# A minibinder against a DUF4065 domain-containing protein

A tryptophan on a surface loop is the landmark of this site on a DUF4065 domain-containing protein from Caulobacteraceae. An 89-residue helical minibinder was modeled against it. All structures, and all verdicts on whether binding rose, fell or held, came from computation rather than measurement.

Target: MEGVMAKTTALAVANYILDRAKEEGIPIRQLKLQKILYFCYAWYAGNKGEELFSEDVEAWQFGPVVREVYLEFKDCGSTPITHKATELDWETLDFKEPEIPTGLAEELRPVWDEYKAKSDAWLVEATHAPNEPWGILVKKIGQADKRQIPFSLIQQVYAKKVERIGA

Starting binder: MDELEDFYRQLRDIVREFRRTGKLDEKEYDELSDLEKKISKFSRNPPSSKEDRKFIKKLERIAERILRYASSSEDDEDRAFYRIEIDEQ

Each mutant was made from the best design so far, called the reference, and compared with it. Mutated residues belong to the binder, and the residues they touch belong to the target.

## The tryptophan loop and its neighbors

The first mutant was p.Arg12Gln + p.Asp34Ser + p.Glu85Val. Arg12 lay against target Trp90; the others had no steady partner. Introducing these mutations lowered predicted binding. Gln12 still touched Trp90 and Val85 reached Phe62, while binder Glu77 lost a backbone hydrogen bond to Tyr70. These contacts did not clearly explain the decline.

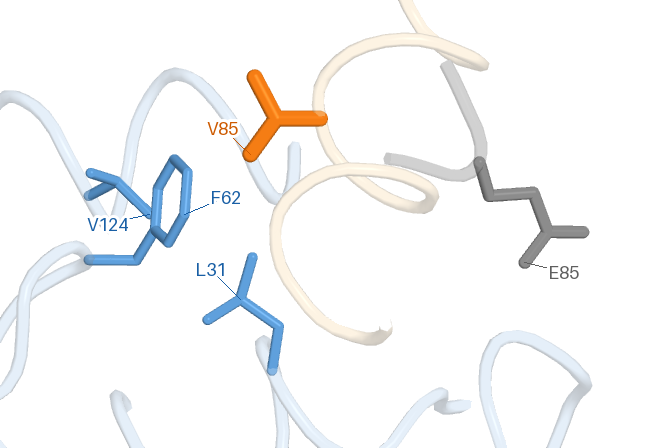
p.Glu85Val near target Leu31, Phe62 and Val124, with the old side chain gray, the new one orange and target residues blue. Only one of the repeated predictions is pictured each time, with dashes for its possible hydrogen bonds; the text counts only contacts that most of the models share.

In p.Phe55Leu + p.Lys58Arg + p.Glu85Lys, Phe55 and Lys58 had rested on target Leu93, with Lys58 also bonding to the Thr92 backbone and Asp94. With these in place, the modeled binder fell far short of the reference. No reliable pose emerged; even conservative swaps may have disturbed the fit around Leu93.

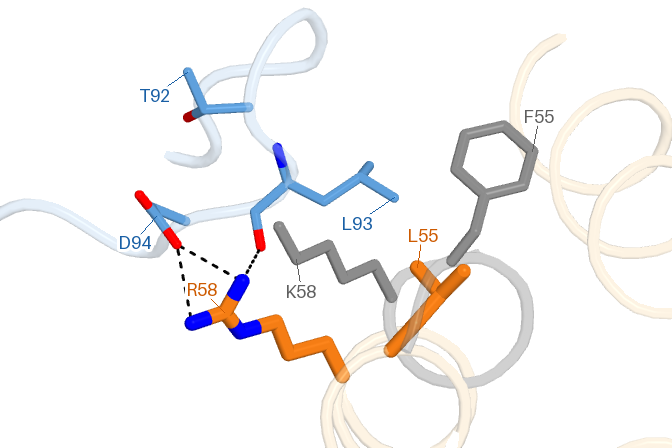
p.Lys58Arg and p.Phe55Leu beside target Thr92, Leu93 and Asp94.

Next came p.Val15Tyr + p.Tyr69Phe + p.Tyr82Trp. Val15 touched target Trp90, Tyr69 covered Leu71 and hydrogen-bonded to Glu72, and Tyr82 had no steady contact. The combination severely impaired modeled binding. The binder shifted: Tyr15 reached Leu88 and Trp82 reached Phe62, but binder Phe81 left Trp60 and Phe62. Added bulk and the missing hydroxyl at 69 were both plausible causes.

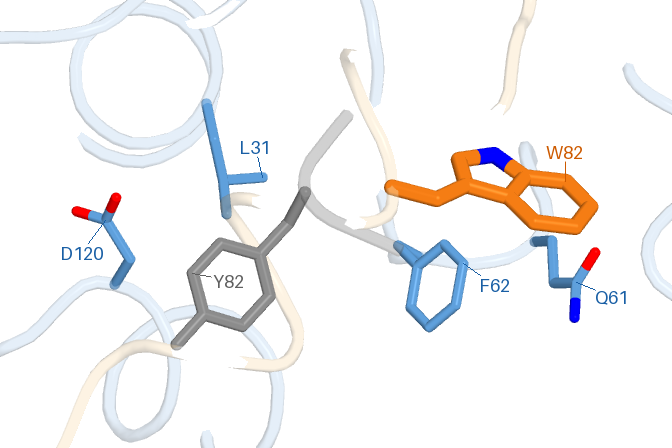
p.Tyr82Trp near target Leu31, Gln61 and Phe62.

## The helix bearing target Leu71 and Glu72

The mutant p.Phe18Met + p.Arg65Lys + p.Glu85Asp altered Phe18, which lay on target Leu71, and Arg65, which engaged Glu72, Thr86 and Phe95. Predicted binding was greatly weakened, and the pose was uncertain. Lysine keeps the charge but lacks arginine's broad guanidinium group, so it may have failed to bridge those partners.

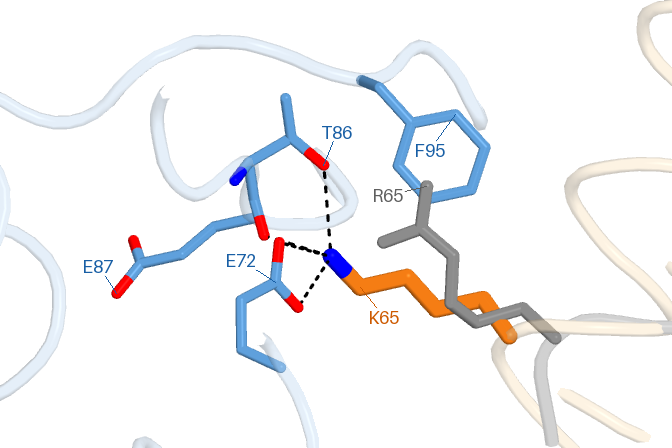
p.Arg65Lys among target Glu72, Thr86 and Phe95.

In p.Arg12Gln + p.Arg68Lys + p.Ser72Val, Arg12 had touched target Trp90, Arg68 had paired with Asp75, and both Arg68 and Ser72 had hydrogen-bonded to Lys74. The computed outcome was a strongly destabilized complex. Without a dependable pose, disruption around Lys74 remained only a guess.

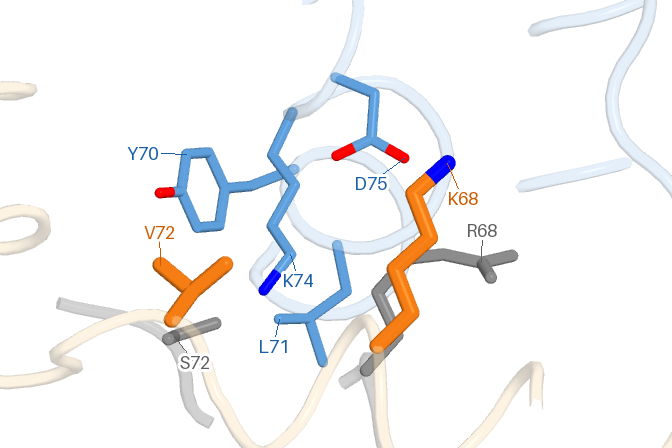
p.Arg68Lys and p.Ser72Val near target Lys74 and Asp75.

The mutant p.Arg19Val + p.Leu59Ala + p.Tyr69Arg replaced residues grazing target Trp90 and Leu93, plus the tyrosine at Leu71 and Glu72. It was predicted to bind far less tightly than the reference and had no credible pose. Arginine might have suited Glu72, but nearby Lys74 could have repelled it, and Ala59 could have loosened the binder's own packing.

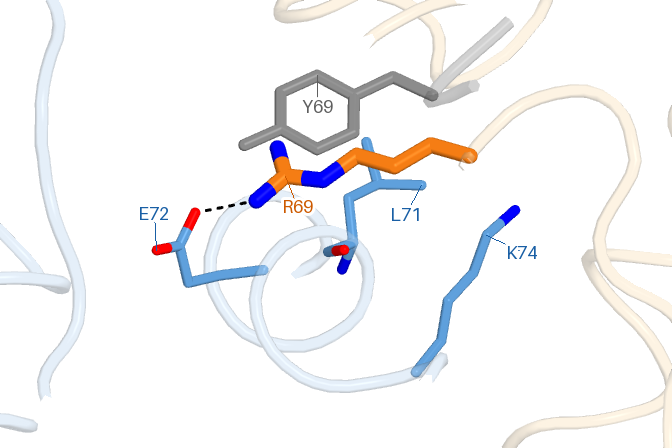
p.Tyr69Arg beside target Leu71, Glu72 and Lys74.

## Around target Trp60 and Tyr70

In p.Ile62Trp + p.Glu77Trp + p.Arg83Leu, Ile62 had nestled among target Leu88, Leu93 and Phe95. Glu77 had contacted Trp60, Tyr70 and Lys146, while Arg83 had no regular partner. Introducing the three sharply lowered predicted binding and left the pose unresolved. Tryptophan probably overfilled one or both sites.

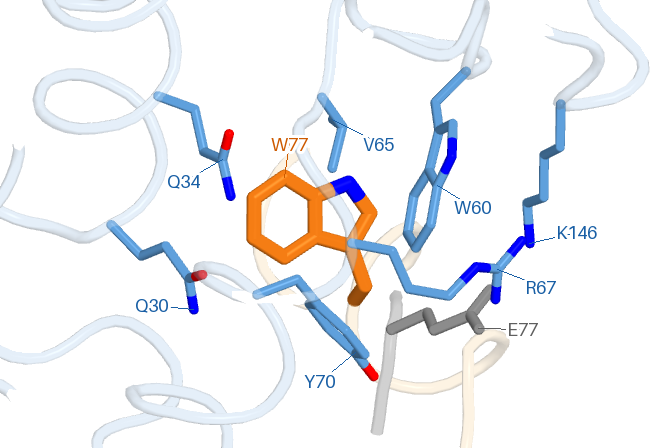
p.Glu77Trp near target Trp60, Tyr70 and Lys146.

The mutant p.Lys23Arg + p.Ser48Leu + p.Tyr69Gln changed two loop residues without steady contacts and the tyrosine at target Leu71 and Glu72. With these in place, the modeled binder outbound the reference and replaced it. Gln69 kept a hydrogen bond to Glu72 and added a backbone-mediated one with Lys74, suggesting that a neutral polar group suited the spot. Arg23 lay against target Arg67 despite their like charges, and Leu48 made no lasting contact. No mutation could be credited alone.

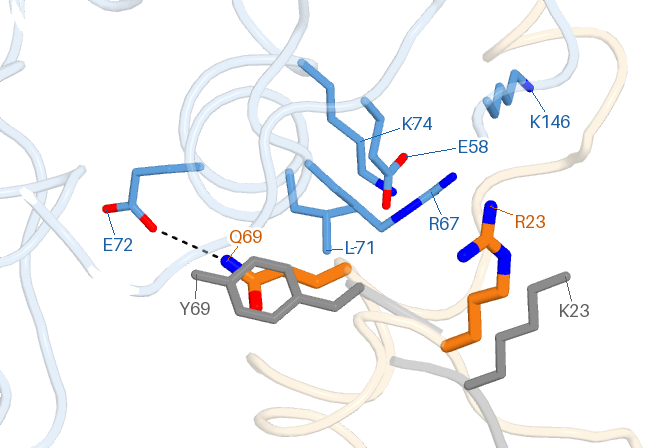
p.Tyr69Gln and p.Lys23Arg with target Arg67, Glu72 and Lys74.

Then came p.Ser72Val + p.Phe81Met + p.Glu85Val. Ser72 now only brushed target Tyr70 and Lys74, Phe81 filled a pocket lined by Gln30, Leu31, Trp60, Phe62 and Val65, and Glu85 touched Phe62. Modeled binding was essentially unaffected, so the reference stayed. Val72 packed against Tyr70 and Lys74, Val85 kept Phe62, and Met81 occupied much the same pocket, which apparently did not require a ring.

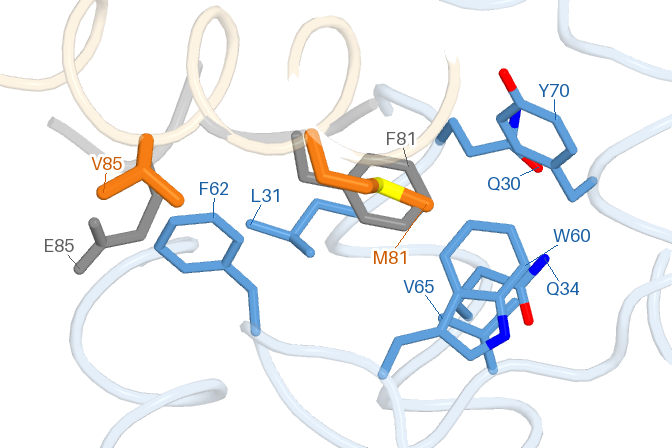
p.Phe81Met and p.Glu85Val with target Leu31, Trp60, Phe62 and Tyr70.

In p.Val15Met + p.Asp76Met + p.Glu85Asn, the old residues had touched target Trp90, Tyr70 (faintly) and Phe62, respectively. Predicted binding was badly impaired. Met15 extended to Leu88, Met76 found no steady partner and Asn85 moved to Leu31, while binder Arg23 and Glu77 lost hold of Arg67. As with tyrosine earlier, a larger residue at 15 may have fitted poorly.

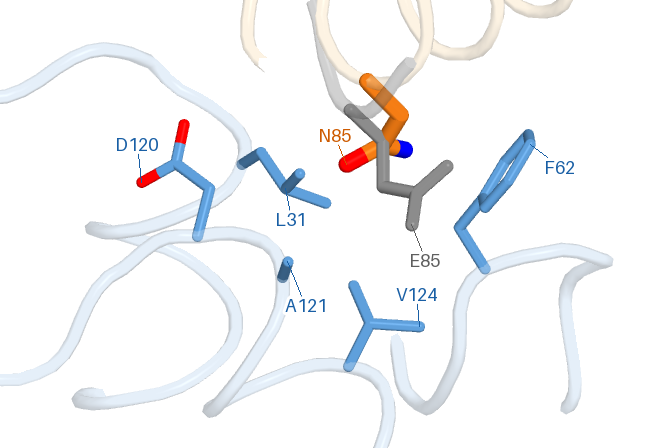
p.Glu85Asn near target Leu31, Phe62 and Val124.

## The hydrophobic patch and the rim

The mutant p.Lys58Arg + p.Ile62Arg + p.Tyr82Asn replaced the lysine at target Asp94, the isoleucine in the Leu88, Leu93 and Phe95 patch, and a tyrosine now resting on Phe62. The computed complex was greatly destabilized, and the binder shifted. Arg58 kept the salt bridge, but Arg62 and Asn82 barely reached the target, and binder Arg65 let go of Thr86. A charge probably suited the greasy patch poorly.

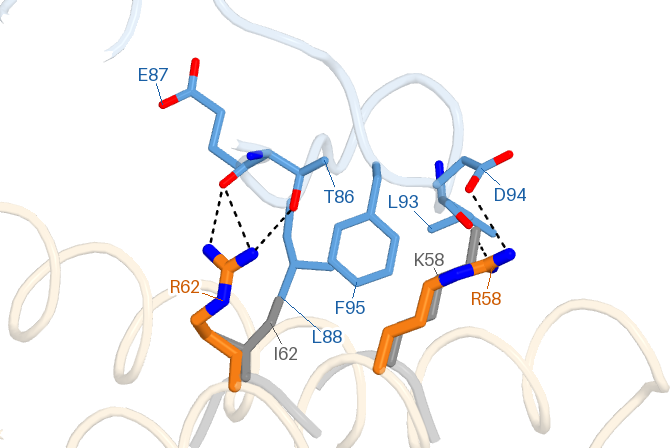
p.Lys58Arg and p.Ile62Arg with target Leu88, Leu93, Asp94 and Phe95.

In p.Phe18Tyr + p.Ser72Ala + p.Glu88Ile, Phe18 had covered target Leu71, Ser72 had skimmed Tyr70 and Lys74, and Glu88 had grazed Asp120. This mutant was predicted to bind less tightly than the reference. Tyr18 kept Leu71, Ala72 brushed Lys74, and Ile88 settled on Asp120 and Ala121, so the contacts offered no clear explanation.

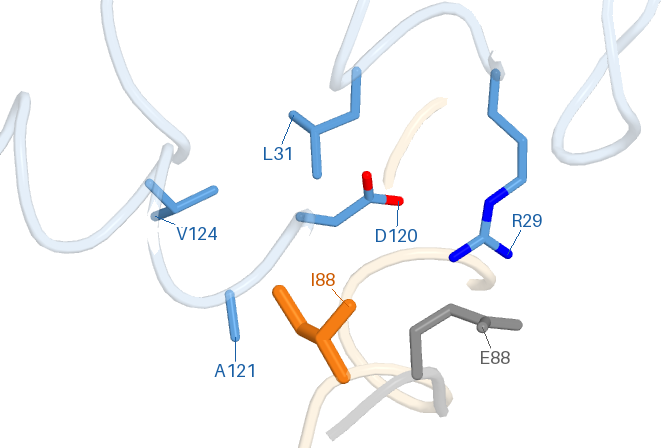
p.Glu88Ile beside target Asp120, Ala121 and Val124.

The mutant p.Gly22Ala + p.Glu74Asp + p.Phe81Met changed a glycine just touching target Arg67 and Leu71, a glutamate just touching Lys146, and the pocket phenylalanine. Introducing these raised predicted binding, and this became the reference. Ala22 packed on Arg67 and Glu68 and bonded to Arg67 through its backbone. Asp74 had no steady partner, Met81 lay among Gln30, Trp60, Val65 and Tyr70, and binder Asp78 gained contacts with Trp60 and Gln61. Since Met81 had also appeared in a neutral mutant, the gain may have depended on its companions.

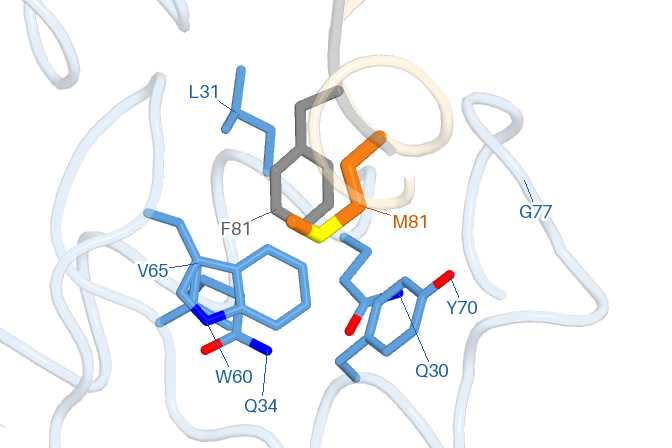
p.Phe81Met among target Gln30, Trp60, Val65 and Tyr70.

## The binder's first and third helices

In p.Tyr8Phe + p.Arg12Gln + p.Arg19Lys, Tyr8 had packed on target Trp90 and Leu93, Arg12 on Trp90, and Arg19 had lightly touched Glu68, Glu87 and Leu88. With these in place, the modeled binder matched the reference, which was retained. Phe8 and Gln12 preserved the packing and Lys19 still grazed Glu68. Neither the hydroxyl at 8 nor the charge at 12 seemed necessary.

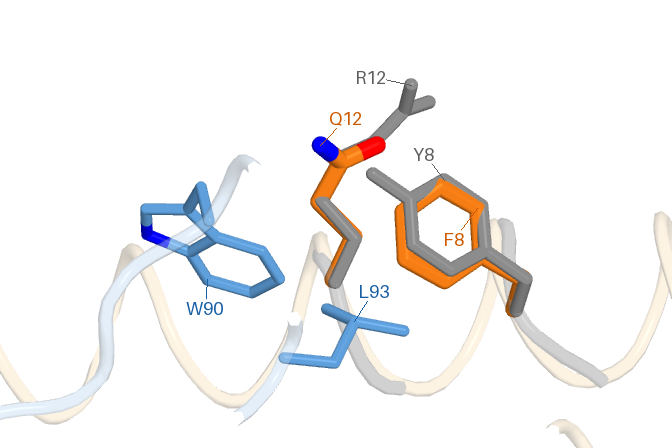
p.Tyr8Phe and p.Arg12Gln against target Trp90 and Leu93.

Next was p.Phe55Leu + p.Arg65Tyr + p.Tyr82Phe. Phe55 sat on target Leu93, Arg65 linked Glu72, Thr86 and Phe95, and Tyr82 touched Leu31 and Phe62. Modeled binding was severely impaired, with no trustworthy pose. Tyrosine could not have supplied the salt bridge to Glu72, although Leu55, also present in an earlier large drop, was another suspect.

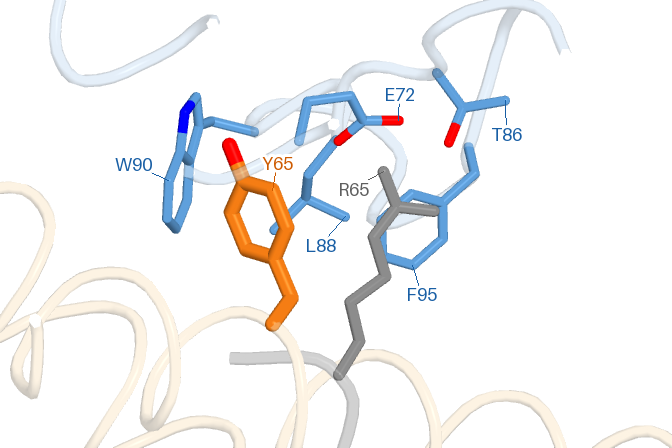
p.Arg65Tyr near target Glu72, Thr86 and Phe95.

In p.Val15Leu + p.Ala22Glu + p.Gln69Asp, Val15 had contacted target Trp90, Ala22 had met Arg67 and Glu68, and Gln69 had bonded to Glu72 and Lys74. Predicted binding fell steeply. The binder shifted, and although Leu15 kept Trp90, binder Tyr8 and Arg12 lost it. Neither new acid held a contact, plausibly because of repulsion by target Glu68 and Glu72.

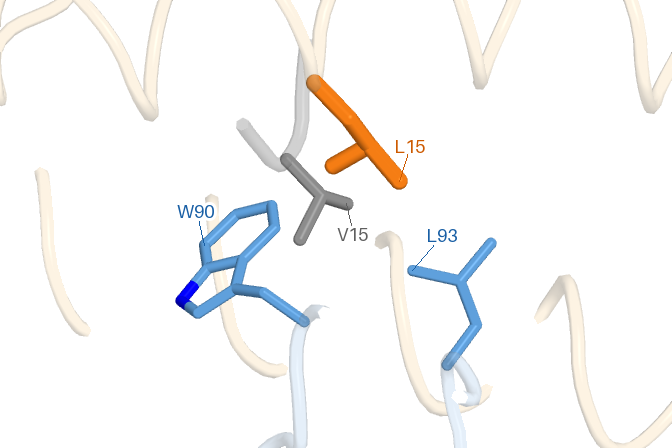
p.Val15Leu beside target Trp90 and Leu93.

## The target's Arg67 and Lys74

The mutant p.Arg19Lys + p.Arg23Asn + p.Ser71Tyr altered the loosely engaged Arg19, an arginine paired with target Glu58 and lying on Arg67, and a serine whose backbone bonded to Lys74. The computed complex was about as stable as before, and the reference stood. Lys19 skimmed Glu68, Asn23 disengaged, and binder Ala22 lost its bond to Arg67, suggesting that these rim contacts were dispensable. Tyr71 kept the backbone bond, which needs no particular side chain.

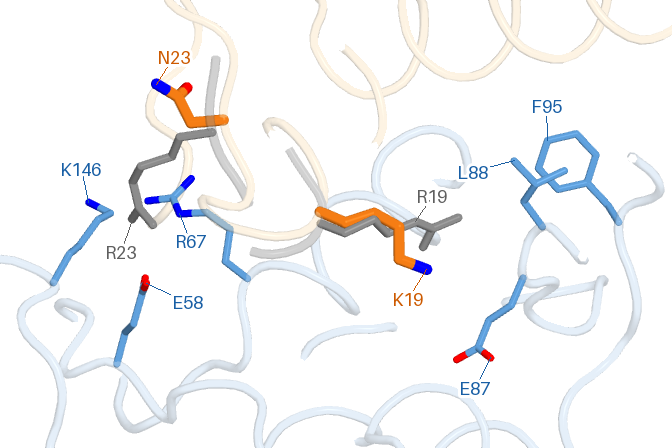
p.Arg23Asn and p.Arg19Lys near target Glu58, Arg67 and Glu87.

In p.Lys58Leu + p.Arg68Leu + p.Ala70Ser, Lys58 had engaged target Thr92, Leu93 and Asp94, Arg68 had made a backbone bond with Lys74, and Ala70 had brushed Lys74. This mutant was predicted to bind far less tightly than the reference. Leu58 packed on Leu93 and Phe95 but lacked the polar bonds, Leu68 only grazed Lys74, and Ser70 lost contact. Binder Gln69 and Ser71 also lost hydrogen bonds, so extra hydrophobic contact apparently could not replace the polar network.

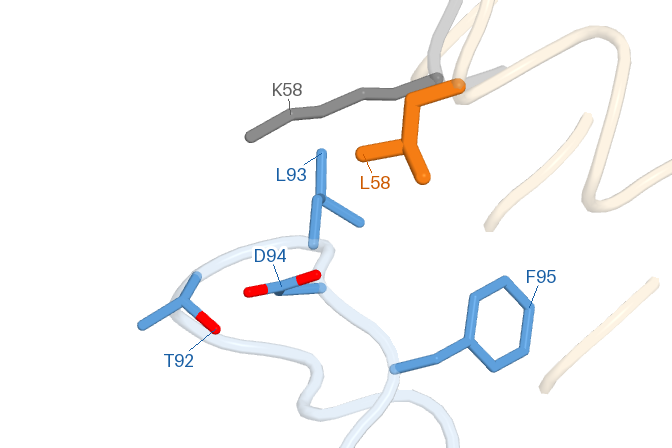
p.Lys58Leu with target Thr92, Leu93, Asp94 and Phe95.

## What the target wants

The best design carried p.Gly22Ala + p.Lys23Arg + p.Ser48Leu + p.Tyr69Gln + p.Glu74Asp + p.Phe81Met. It was predicted to bind better than the starting binder, with a confidently modeled interface.

Final binder: MDELEDFYRQLRDIVREFRRTARLDEKEYDELSDLEKKISKFSRNPPLSKEDRKFIKKLERIAERILRQASSSDDDEDRAMYRIEIDEQ

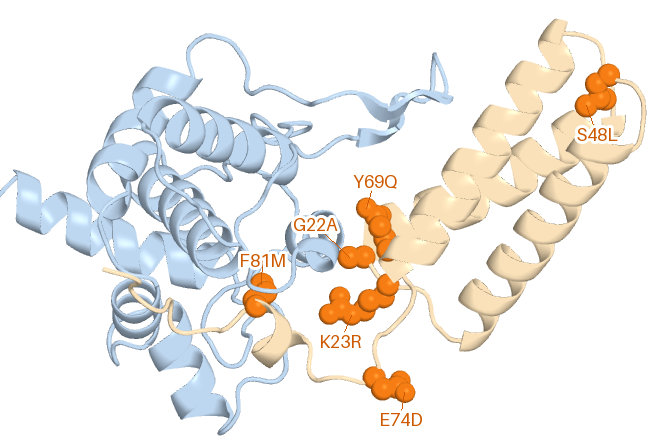
The final complex, with the target pale blue, the binder pale orange and side chains that differ from the start as orange spheres.

The predictions favored close hydrophobic packing around target Trp90, Leu93 and Phe95, using an aromatic residue at binder position 8, a small valine at 15, Phe55 and Ile62. Binder Phe18 covered target Leu71, and either methionine or phenylalanine at 81 filled the Trp60 pocket, with Glu77, Asp78 and Tyr82 making contacts nearby.

For polar contacts, they favored binder Lys58 at target Asp94, Arg65 at Glu72 and Thr86, and a neutral hydrogen-bonding glutamine at 69, with Arg68 retained beside Lys74. Binder positions 12, 19, 23 and 71 tolerated some change.

Because mutations always came in groups, individual blame remained an inference. The predictions nevertheless argued against extra bulk at binder positions 15, 62 and 77, charge at 62 or 69, an acid at 22, and replacing Lys58 or Arg65, even with another basic residue.